Client: The target is molybdopterin converting factor from Ignicoccus.

Target sequence: MKVKVRFYAYLREKIKEKDEFECDCKTAKELFEELLRRYPELQREREEYKDSGLELGVLINGRDWRHLGEIEGDEVKVSVFPPAAGG

Starting binder: GARLEDFSKEEIERAIKGASKELKKEGYKVSSEKDLEKVQLALNEFAAKYMESQGDLEIEDAEEEVGLVIWLAENYKERFLKILKKYLNQ

The two are predicted to dock like this:
């Protein structure tokens, strides 16, 4: 599976604006975990906000990963937003 | 950017569901059918405030922008609820 990821807001400066990689991920959860492994800045963001109840925004083909199961297709778009989203 | 007609009924229902318990406690009856325009206006205002807070953030894909707005409504329920109540009281 080819993953095209885009980072938004201040993540563009902390990480990068866009990236691409290949993944043998079959589920949204697997892809989310792969993103955390590839981009350690994301785990630091999660840890900073864990007591607030805010979470990373991770949209897989425009949908929240938390509501998805298996991922279909050879290519997937991912959008990543910081937990605070500025506030 | 996201427009009123860009939000599906299903997306509207998801946004309302996150706030529905609190709305019922305060005596609001919100229906995706009857209040569609008011909820869409609230989502649009919520999205605009978020984009502005991020330095006038622009999202290239309309589907991605709609997805973000719905995620925000679910993740920042109290902020969305405040805006939604404003439109419901009109």
């Amino acid at each position: 599976m080819k993953v095209k990821v885009r980072f938004y807001a201040y993540l563009r400066e902390k990480i990068k604006e866009k990236d691409e990689f290949e993944c043998d991920c079959k589920t949204a959860k697997e892809l989310f975990e792969e993103l955390l492994r590839r981009y350690p800045e994301l785990q630091r963001e999660r840890e900073e906000y864990k007591d607030s109840g805010l979470e990373l925004g991770v949209l897989i083909n425009g949908r929240d990963w938390r509501h998805l199961g298996e991922i279909e297709g050879d290519e997937v778009k991912v959008s990543v937003f910081p937990p605070a989203a500025g506030g | 950017g996201a427009r009123l007609e860009d939000f599906s009924k299903e997306e509207i229902e998801r946004a309302i569901k996150g706030a529905s318990k609190e709305l019922k406690k305060e005596g609001y009856k919100v229906s995706s059918e009857k209040d569609l325009e008011k909820v869409q206006l609230a989502l649009n205002e919520f999205a605009a405030k978020y984009m502005e807070s991020q330095g006038d953030l622009e999202i290239e894909d309309a589907e991605e922008e709609v997805g973000l707005v719905i995620w925000l409504a679910e993740n920042y329920k109290e902020r969305f609820l405040k805006i939604l109540k404003k439109y419901l009281n009109q």

Consultant: Every structure and binding outcome here is a computed prediction, not a laboratory measurement.

Client: The first mutant changes binder Glu52 to Gly and Arg79 to Lys. Glu52, in a loop, has no steady target contact, while Arg79, in helix 4, rests against target Gly87. Is the pair likely to harm binding?

Consultant: Yes, likely harmful. The mutant cannot be placed confidently on the target, so contacts cannot tell us which mutation is responsible. The starting design remains the incumbent, our best so far.

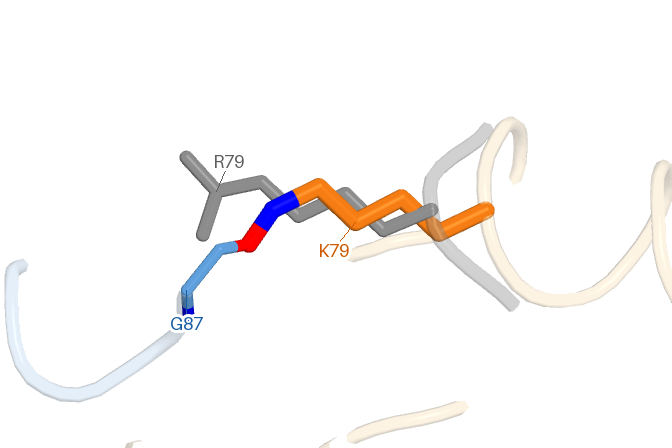
Binder Arg79 to Lys near target Gly87, with the old side chain gray, the new one orange and the target blue. Dashes in these pictures mark polar contacts in a single prediction; the description keeps to bonds found in a majority of the models.

Client: Binder Lys9, in helix 1, has no lasting contact with the target. Would Lys9 to Glu bind better or worse than the incumbent?

Consultant: Far better, by prediction, and it becomes the incumbent. Glu9 makes no steady contact either. Elsewhere, binder Tyr50 gains a hydrogen bond to the backbone of target Pro82, binder Gln54 meets that proline, and binder Asn75 hydrogen-bonds to target Arg66, although binder Glu60 loses its salt bridge to target Arg6. Any benefit of the charge reversal appears indirect.

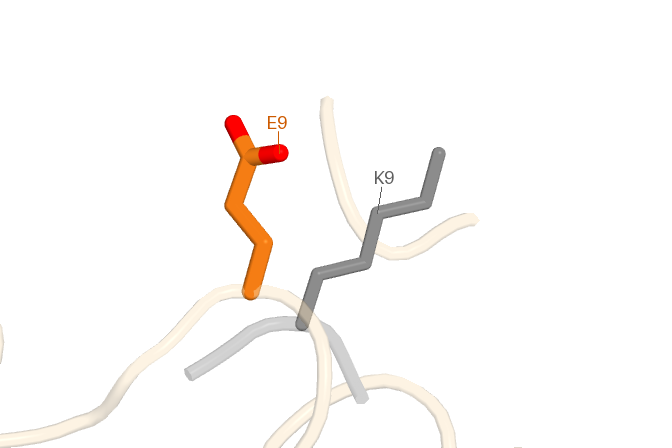
Binder Lys9 to Glu, with no target residue close enough to draw.

Client: Next come binder Gln54 to Arg, Asp61 to Tyr and Arg79 to Leu. In the loop, Gln54 touches target Ala9 and Pro82, and Asp61 forms a salt bridge with target Lys77. Arg79 touches target Ala84 and Gly87, hydrogen-bonding to the alanine's backbone. Does binding go down?

Consultant: Yes, predicted binding drops sharply, and no reliable pose emerges. Tyrosine cannot keep the salt bridge, nor leucine a side-chain hydrogen bond, but the blame cannot be divided.

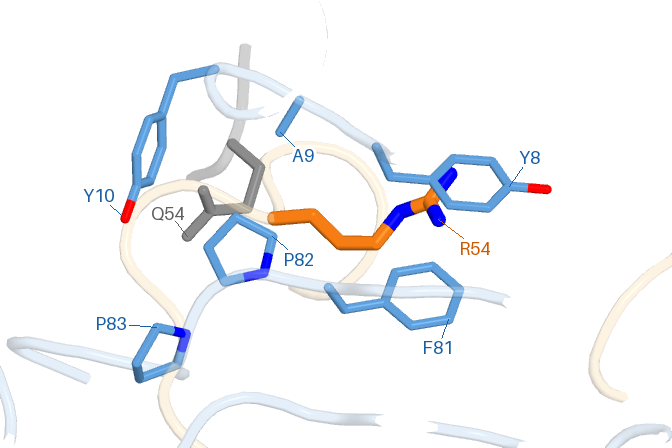
Binder Gln54 to Arg, overlaid on the earlier pose near target Tyr8, Ala9, Phe81 and Pro82.

Client: Take binder Glu10 to Trp, Ile59 to Glu and Asn75 to Asp. Glu10 in helix 1 pairs with target Arg63, loop residue Ile59 leans on target Phe81, and Asn75 in helix 3 hydrogen-bonds to target Arg66. Is harm likely?

Consultant: Yes, severe harm is predicted, with no dependable placement. Losing a salt bridge and putting a charge against an aromatic face are both plausible costs.

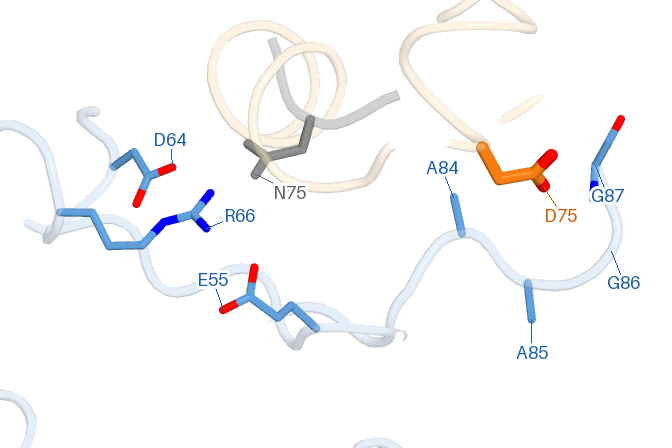
Binder Asn75 to Asp, overlaid on the earlier pose near target Glu55, Asp64 and Arg66.

Client: What about binder Arg79 to Lys alone, given the arginine's hold on target Ala84 and Gly87? Better or worse than the incumbent?

Consultant: Far worse in the prediction. Lys79 has no steady contact, and binder Tyr50 lets go of target Pro82 and Ala84, though binder Tyr76 gains contacts with target Leu54 and Ala85. In this background, keeping the positive charge apparently does not replace arginine's reach and hydrogen bonding.

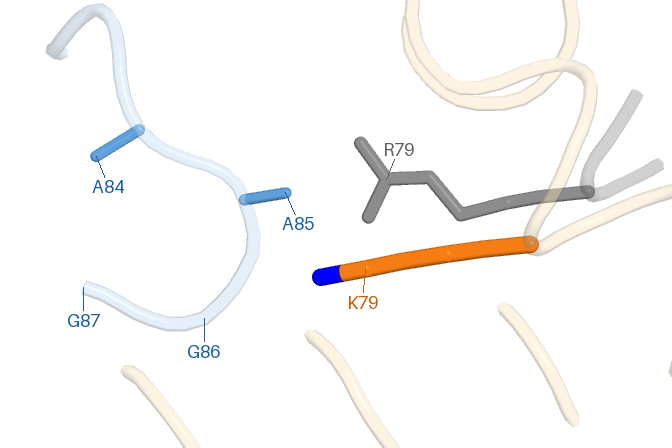
Binder Arg79 to Lys beside target Ala84, Ala85, Gly86 and Gly87.

Client: Now binder Leu57 to Trp, Asn75 to Asp and Tyr76 to Met. Loop residue Leu57 sits against target Tyr8 and Phe81, and Asn75 bonds to target Arg66. Tyr76, in the next loop, touches target Ala84 and hydrogen-bonds to its backbone. Does binding fall?

Consultant: Yes, it is expected to fall steeply, and the pose is uncertain. Tryptophan may crowd the target's rings, and methionine lacks tyrosine's ring and hydroxyl, but neither effect is isolated.

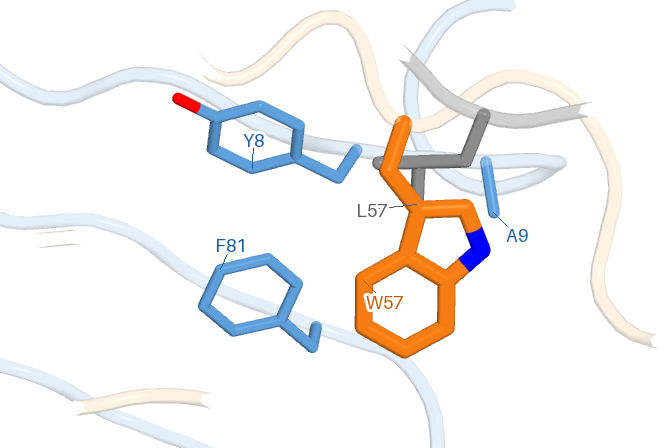
Binder Leu57 to Trp beside target Tyr8, Ala9 and Phe81.

Client: Are binder Ile59 to Arg, Glu63 to Thr and Gly67 to His likely to hurt? Ile59 contacts target Phe81. In helix 3, Glu63 grazes target Asn61 and Gly62, and Gly67 grazes target Leu59 and Gly62.

Consultant: Yes, likely very harmful, with no convincing complex. Arginine may suit the hydrophobic contact poorly, and histidine may not fit where glycine lets the helix approach. The incumbent still carries only Lys9 to Glu.

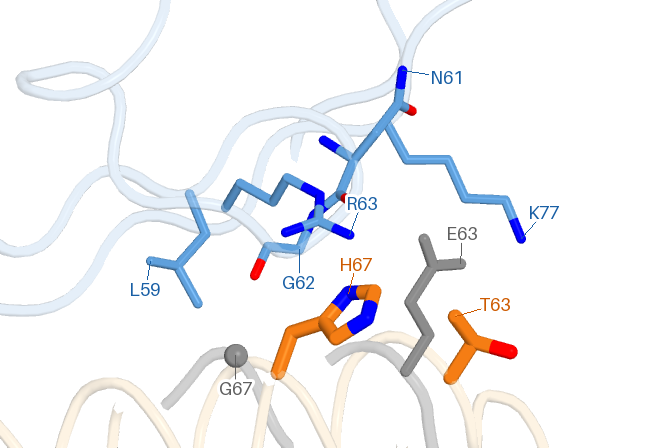
Binder Gly67 to His and Glu63 to Thr near target Leu59, Asn61 and Gly62.

Client: Consider binder Leu41 to Asn, Glu52 to Gly and Arg79 to Lys. Neither Leu41, in helix 2, nor Glu52 has a steady target partner, while Arg79 holds target Ala84 and Gly87. Would this bind better or worse?

Consultant: Better, as modelled, and all three mutations join the incumbent. Asn41 makes no steady contact, Gly52 brushes target Ala9 and Tyr10, and Lys79 keeps the hydrogen bond to target Ala84. Binder Phe46 now meets that alanine, and binder Tyr50 trades its bond to target Pro82 for backbone-to-backbone bonds with target Ala85 and Gly86.

Glycine may let the loop settle differently. Yet Gly52 with Lys79 fares worse in the starting design, and Lys79 fares far worse with only Glu9, so the gain seems to depend on the combination.

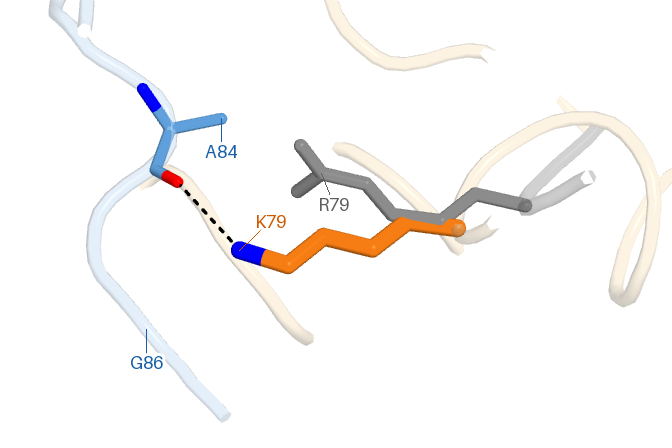
Binder Arg79 to Lys near target Ala84 and Gly86, with the old binder overlaid on the new pose.

Client: Binder Ala2 to Ser and Arg14 to Lys alter the opening loop and helix 1, where neither residue steadily touches the target. Does binding go down?

Consultant: No, predicted binding goes up, and both are carried forward. Neither new residue has a steady partner. Binder Trp71 gains contact with target Phe81, but the contacts do not explain how the mutations bring that about.

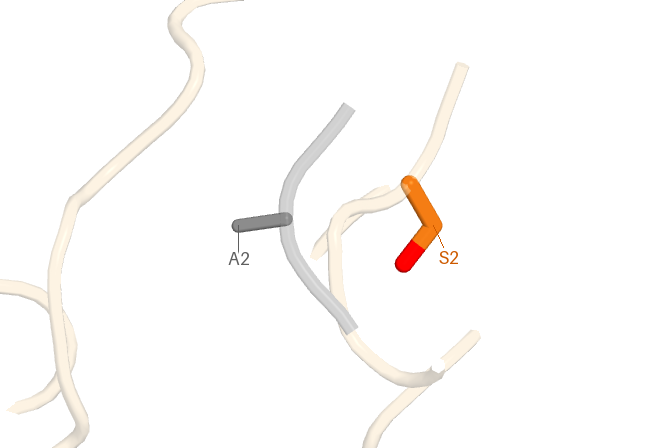
Binder Ala2 to Ser, with the old binder overlaid on the new pose and no target residue near enough to draw.

Client: Next are binder Tyr50 to Lys, Glu58 to Lys and Tyr76 to His. Besides making its backbone bonds, Tyr50 in helix 2 lies against target Ala84, Gly86 and Gly87. Loop residue Glu58 skims target Tyr8 and Arg12, and Tyr76 contacts target Leu54 and Ala84. Are these likely to be harmful?

Consultant: Yes, likely very harmful, and the binder shifts. Lys50 touches target Gly86 and bonds to its backbone, Lys58 grazes target Tyr8, and His76 bonds to the backbone of target Ala85. Binder Phe46 loses target Ala84, and binder Met51 loses target Tyr10 and Phe81. The new polar contacts apparently cannot make up for the tyrosines' packing.

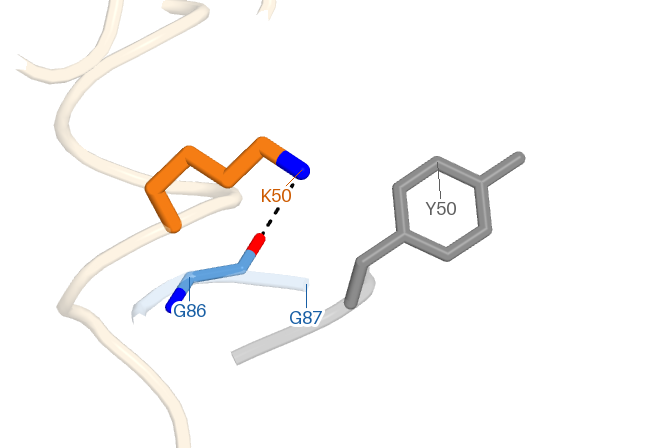
Binder Tyr50 to Lys near target Gly86 and Gly87, with the old binder overlaid on the new pose.

Client: Binder Lys49, in helix 2, only brushes target Gly86 and Gly87. Would Lys49 to Glu bind better or worse than the incumbent?

Consultant: Far worse, by prediction, with no trustworthy pose. Such light contact hardly explains that. The target chain ends at Gly87, so its terminal carboxylate may favor a nearby positive charge and repel glutamate.

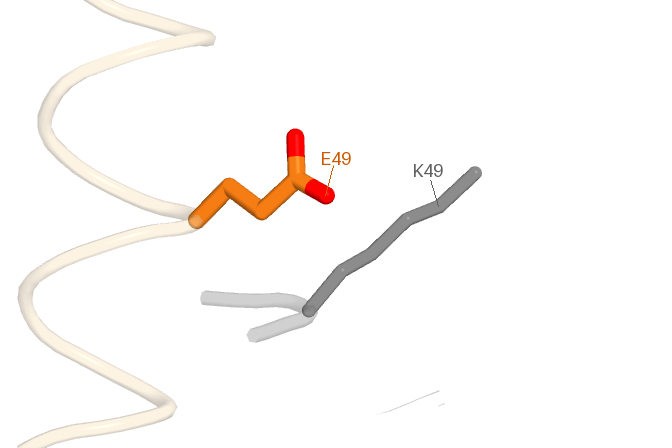
Binder Lys49 to Glu, overlaid on the earlier pose with no target residue close enough to draw.

Client: In binder helix 3, Glu64 hydrogen-bonds to target Tyr8 and Ser79, while Gly67 just reaches target Leu59 and Gly62. After Glu64 to Asp and Gly67 to Ala, does binding drop?

Consultant: Yes, predicted binding drops. Asp64 keeps target Ser79 and gains a salt bridge with target Lys77, but loses the bond to target Tyr8. Ala67 presses on target Gly62, and binder Ile59 loses target Tyr8 and Phe81. Either the shorter acid or the added methyl could disturb the fit, so a new salt bridge is no guarantee of a gain.

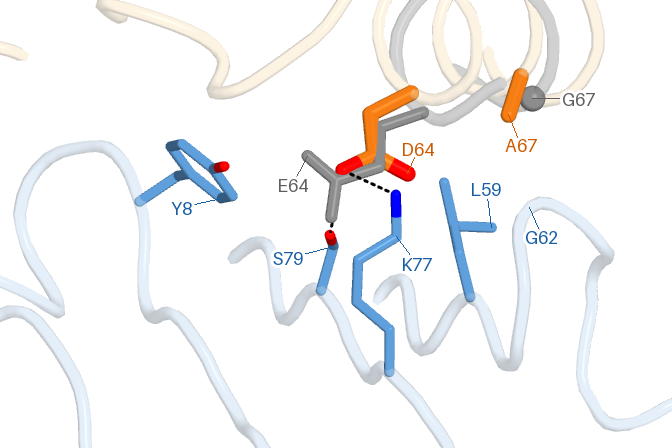
Binder Glu64 to Asp and Gly67 to Ala among target Tyr8, Leu59, Gly62, Lys77 and Ser79.

Client: Are binder Trp71 to Val and Glu74 to Leu, in the same helix, likely to hurt? Trp71 covers target Leu56, Gly57, Leu59, Asp64 and Phe81. Glu74 hydrogen-bonds to target His67 but sits near the like-charged target Asp64.

Consultant: Yes, a large loss is expected, and no clear binding arrangement emerges. Valine cannot span the surface that tryptophan covers. That, with the lost hydrogen bond, probably outweighs any relief from charge repulsion.

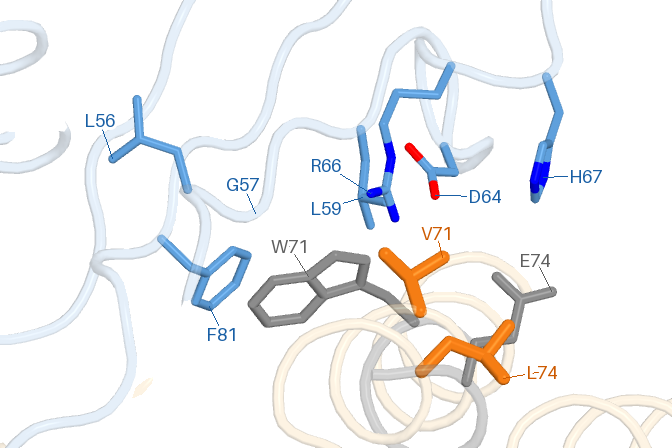
Binder Trp71 to Val and Glu74 to Leu near target Leu56, Leu59, Asp64, His67 and Phe81.

Client: Binder Tyr50 lies along the target's tail, from Ala84 to Gly87. Would Tyr50 to Val alone be better or worse?

Consultant: Far worse, as computed. Val50 scarcely reaches target Ala85 and Gly86, and the binder moves. Binder Phe46 again loses target Ala84, and binder Met51 loses target Tyr10 and Phe81. Hydrophobicity alone seems insufficient: a broad ring may give this tail of small residues a surface to lie on.

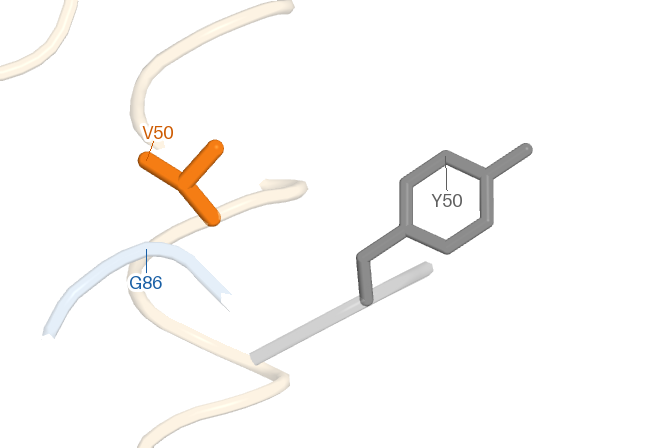
Binder Tyr50 to Val near target Gly86, with the old binder overlaid on the new pose.

Client: Now binder Phe46 to Thr, Tyr50 to Ile and Leu57 to Tyr. Phe46 in helix 2 touches target Ala84, Tyr50 lines the tail, and Leu57 contacts target Tyr8 while its backbone bonds to target Arg12. Does binding go down?

Consultant: Yes, a long way in the prediction, leaving the pose unresolved. Removing both rings probably takes away the tail's support, though the bulkier Tyr57 could contribute.

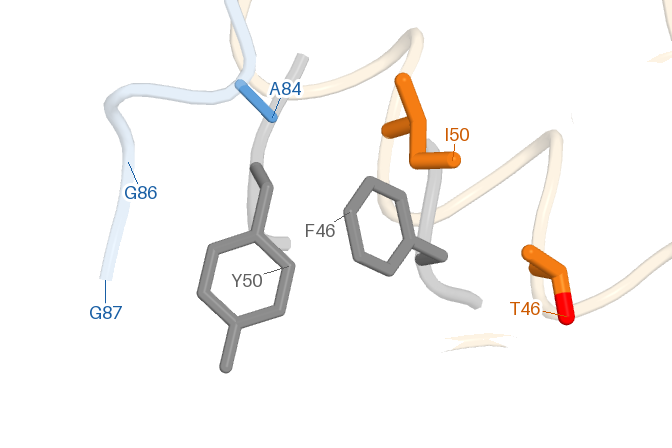
Binder Tyr50 to Ile and Phe46 to Thr, overlaid on the earlier pose near target Ala84, Gly86 and Gly87.

Client: Binder Tyr76 touches target Leu54 and Ala84, hydrogen-bonding to the latter's backbone. Is Tyr76 to Val likely to be harmful?

Consultant: Yes, likely very harmful. Val76 still touches target Ala84, but the hydrogen bond and leucine contact disappear. Binder Ile59 and Trp71 also lose target Phe81. This position seems to need tyrosine's combination of reach, packing and hydrogen bonding.

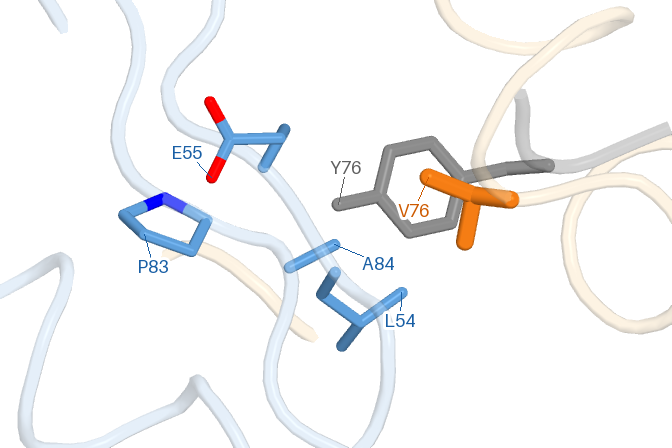
Binder Tyr76 to Val beside target Leu54, Glu55, Pro83 and Ala84.

Client: Binder Gly52 makes only glancing contact with target Tyr10. Would Gly52 to Phe bind better or worse than the incumbent?

Consultant: Far worse, by prediction, and it cannot be reliably positioned. The loop may need glycine's flexibility in this arrangement, or simply lack room for a ring.

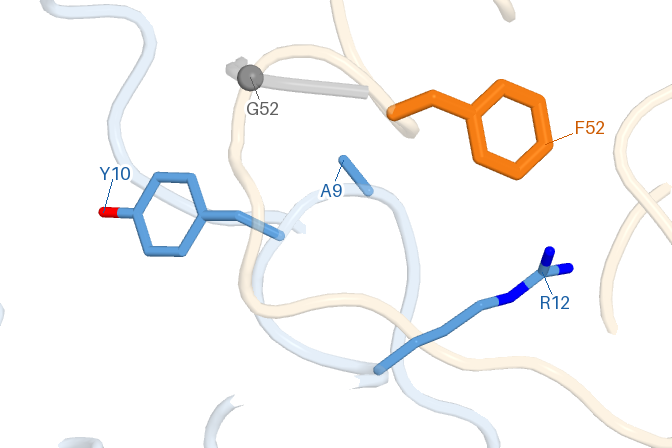
Binder Gly52 to Phe, overlaid on the earlier pose near target Ala9, Tyr10 and Arg12.

Client: Binder Tyr50 supports the target's tail, and binder Glu64 bonds to target Tyr8 and Ser79. After Tyr50 to Glu and Glu64 to Pro, does binding fall?

Consultant: Yes, predicted binding falls greatly, without a credible pose. Glutamate offers no ring to the tail, while proline removes the hydrogen-bonding group and may distort helix 3. Either could be enough.

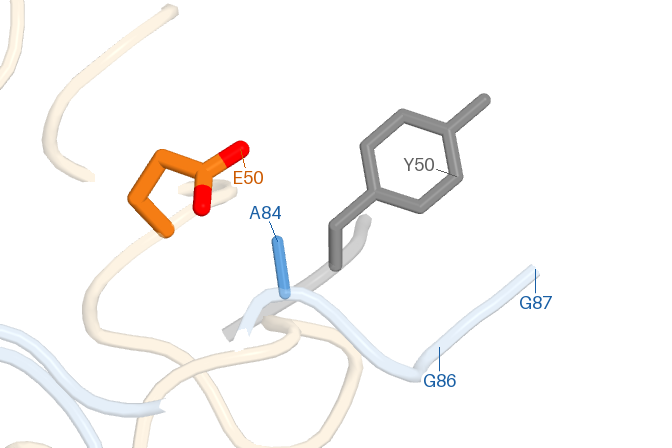
Binder Tyr50 to Glu, overlaid on the earlier pose near target Ala84, Gly86 and Gly87.

Client: Which design is best overall?

Consultant: The incumbent carrying Ala2 to Ser, Lys9 to Glu, Arg14 to Lys, Leu41 to Asn, Glu52 to Gly and Arg79 to Lys. It is predicted to bind far better than the start, with a confidently modelled interface.

Final binder: GSRLEDFSEEEIEKAIKGASKELKKEGYKVSSEKDLEKVQNALNEFAAKYMGSQGDLEIEDAEEEVGLVIWLAENYKEKFLKILKKYLNQ

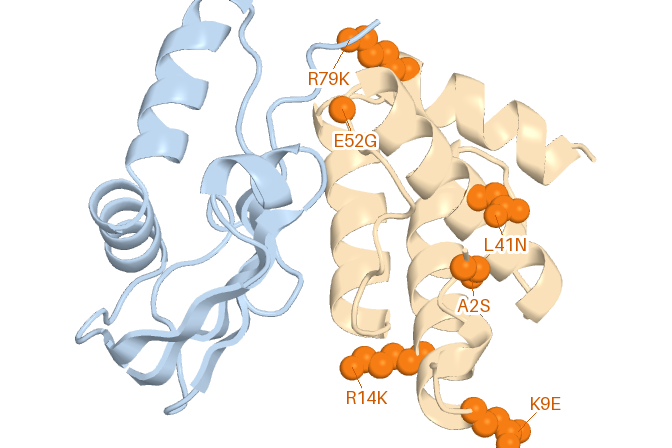
The final complex, with the target pale blue, the binder pale orange and side chains that differ from the start as orange spheres.

Client: What does this target want from a binder?

Consultant: The predictions favor aromatic side chains along the target's tail: binder Tyr50 and Tyr76, each supported by a single mutation, and less certainly Phe46. Around target Phe81 they favor hydrophobic binder residues, namely Met51, Ile59, Leu68 and the broad Trp71, with binder Leu57 against target Tyr8.

The favored design adds polar pairs: binder Glu60 with target Arg6, binder Asp61 with target Lys77, binder Glu64 with target Tyr8 and Ser79, binder Glu74 with target His67, and binder Asn75 with target Arg66. These hydrophobic and polar roles rest on modelled contacts and combined mutations, so their individual weights are unknown.

On the binder, the predictions argue against shrinking the aromatics, charging position 59, placing an acid at 49, or adding bulk at 52 and perhaps 67. Lysine at 79 is favored only in combination. The predicted gains come from mutations at the rim or away from the interface that leave the central side chains in place.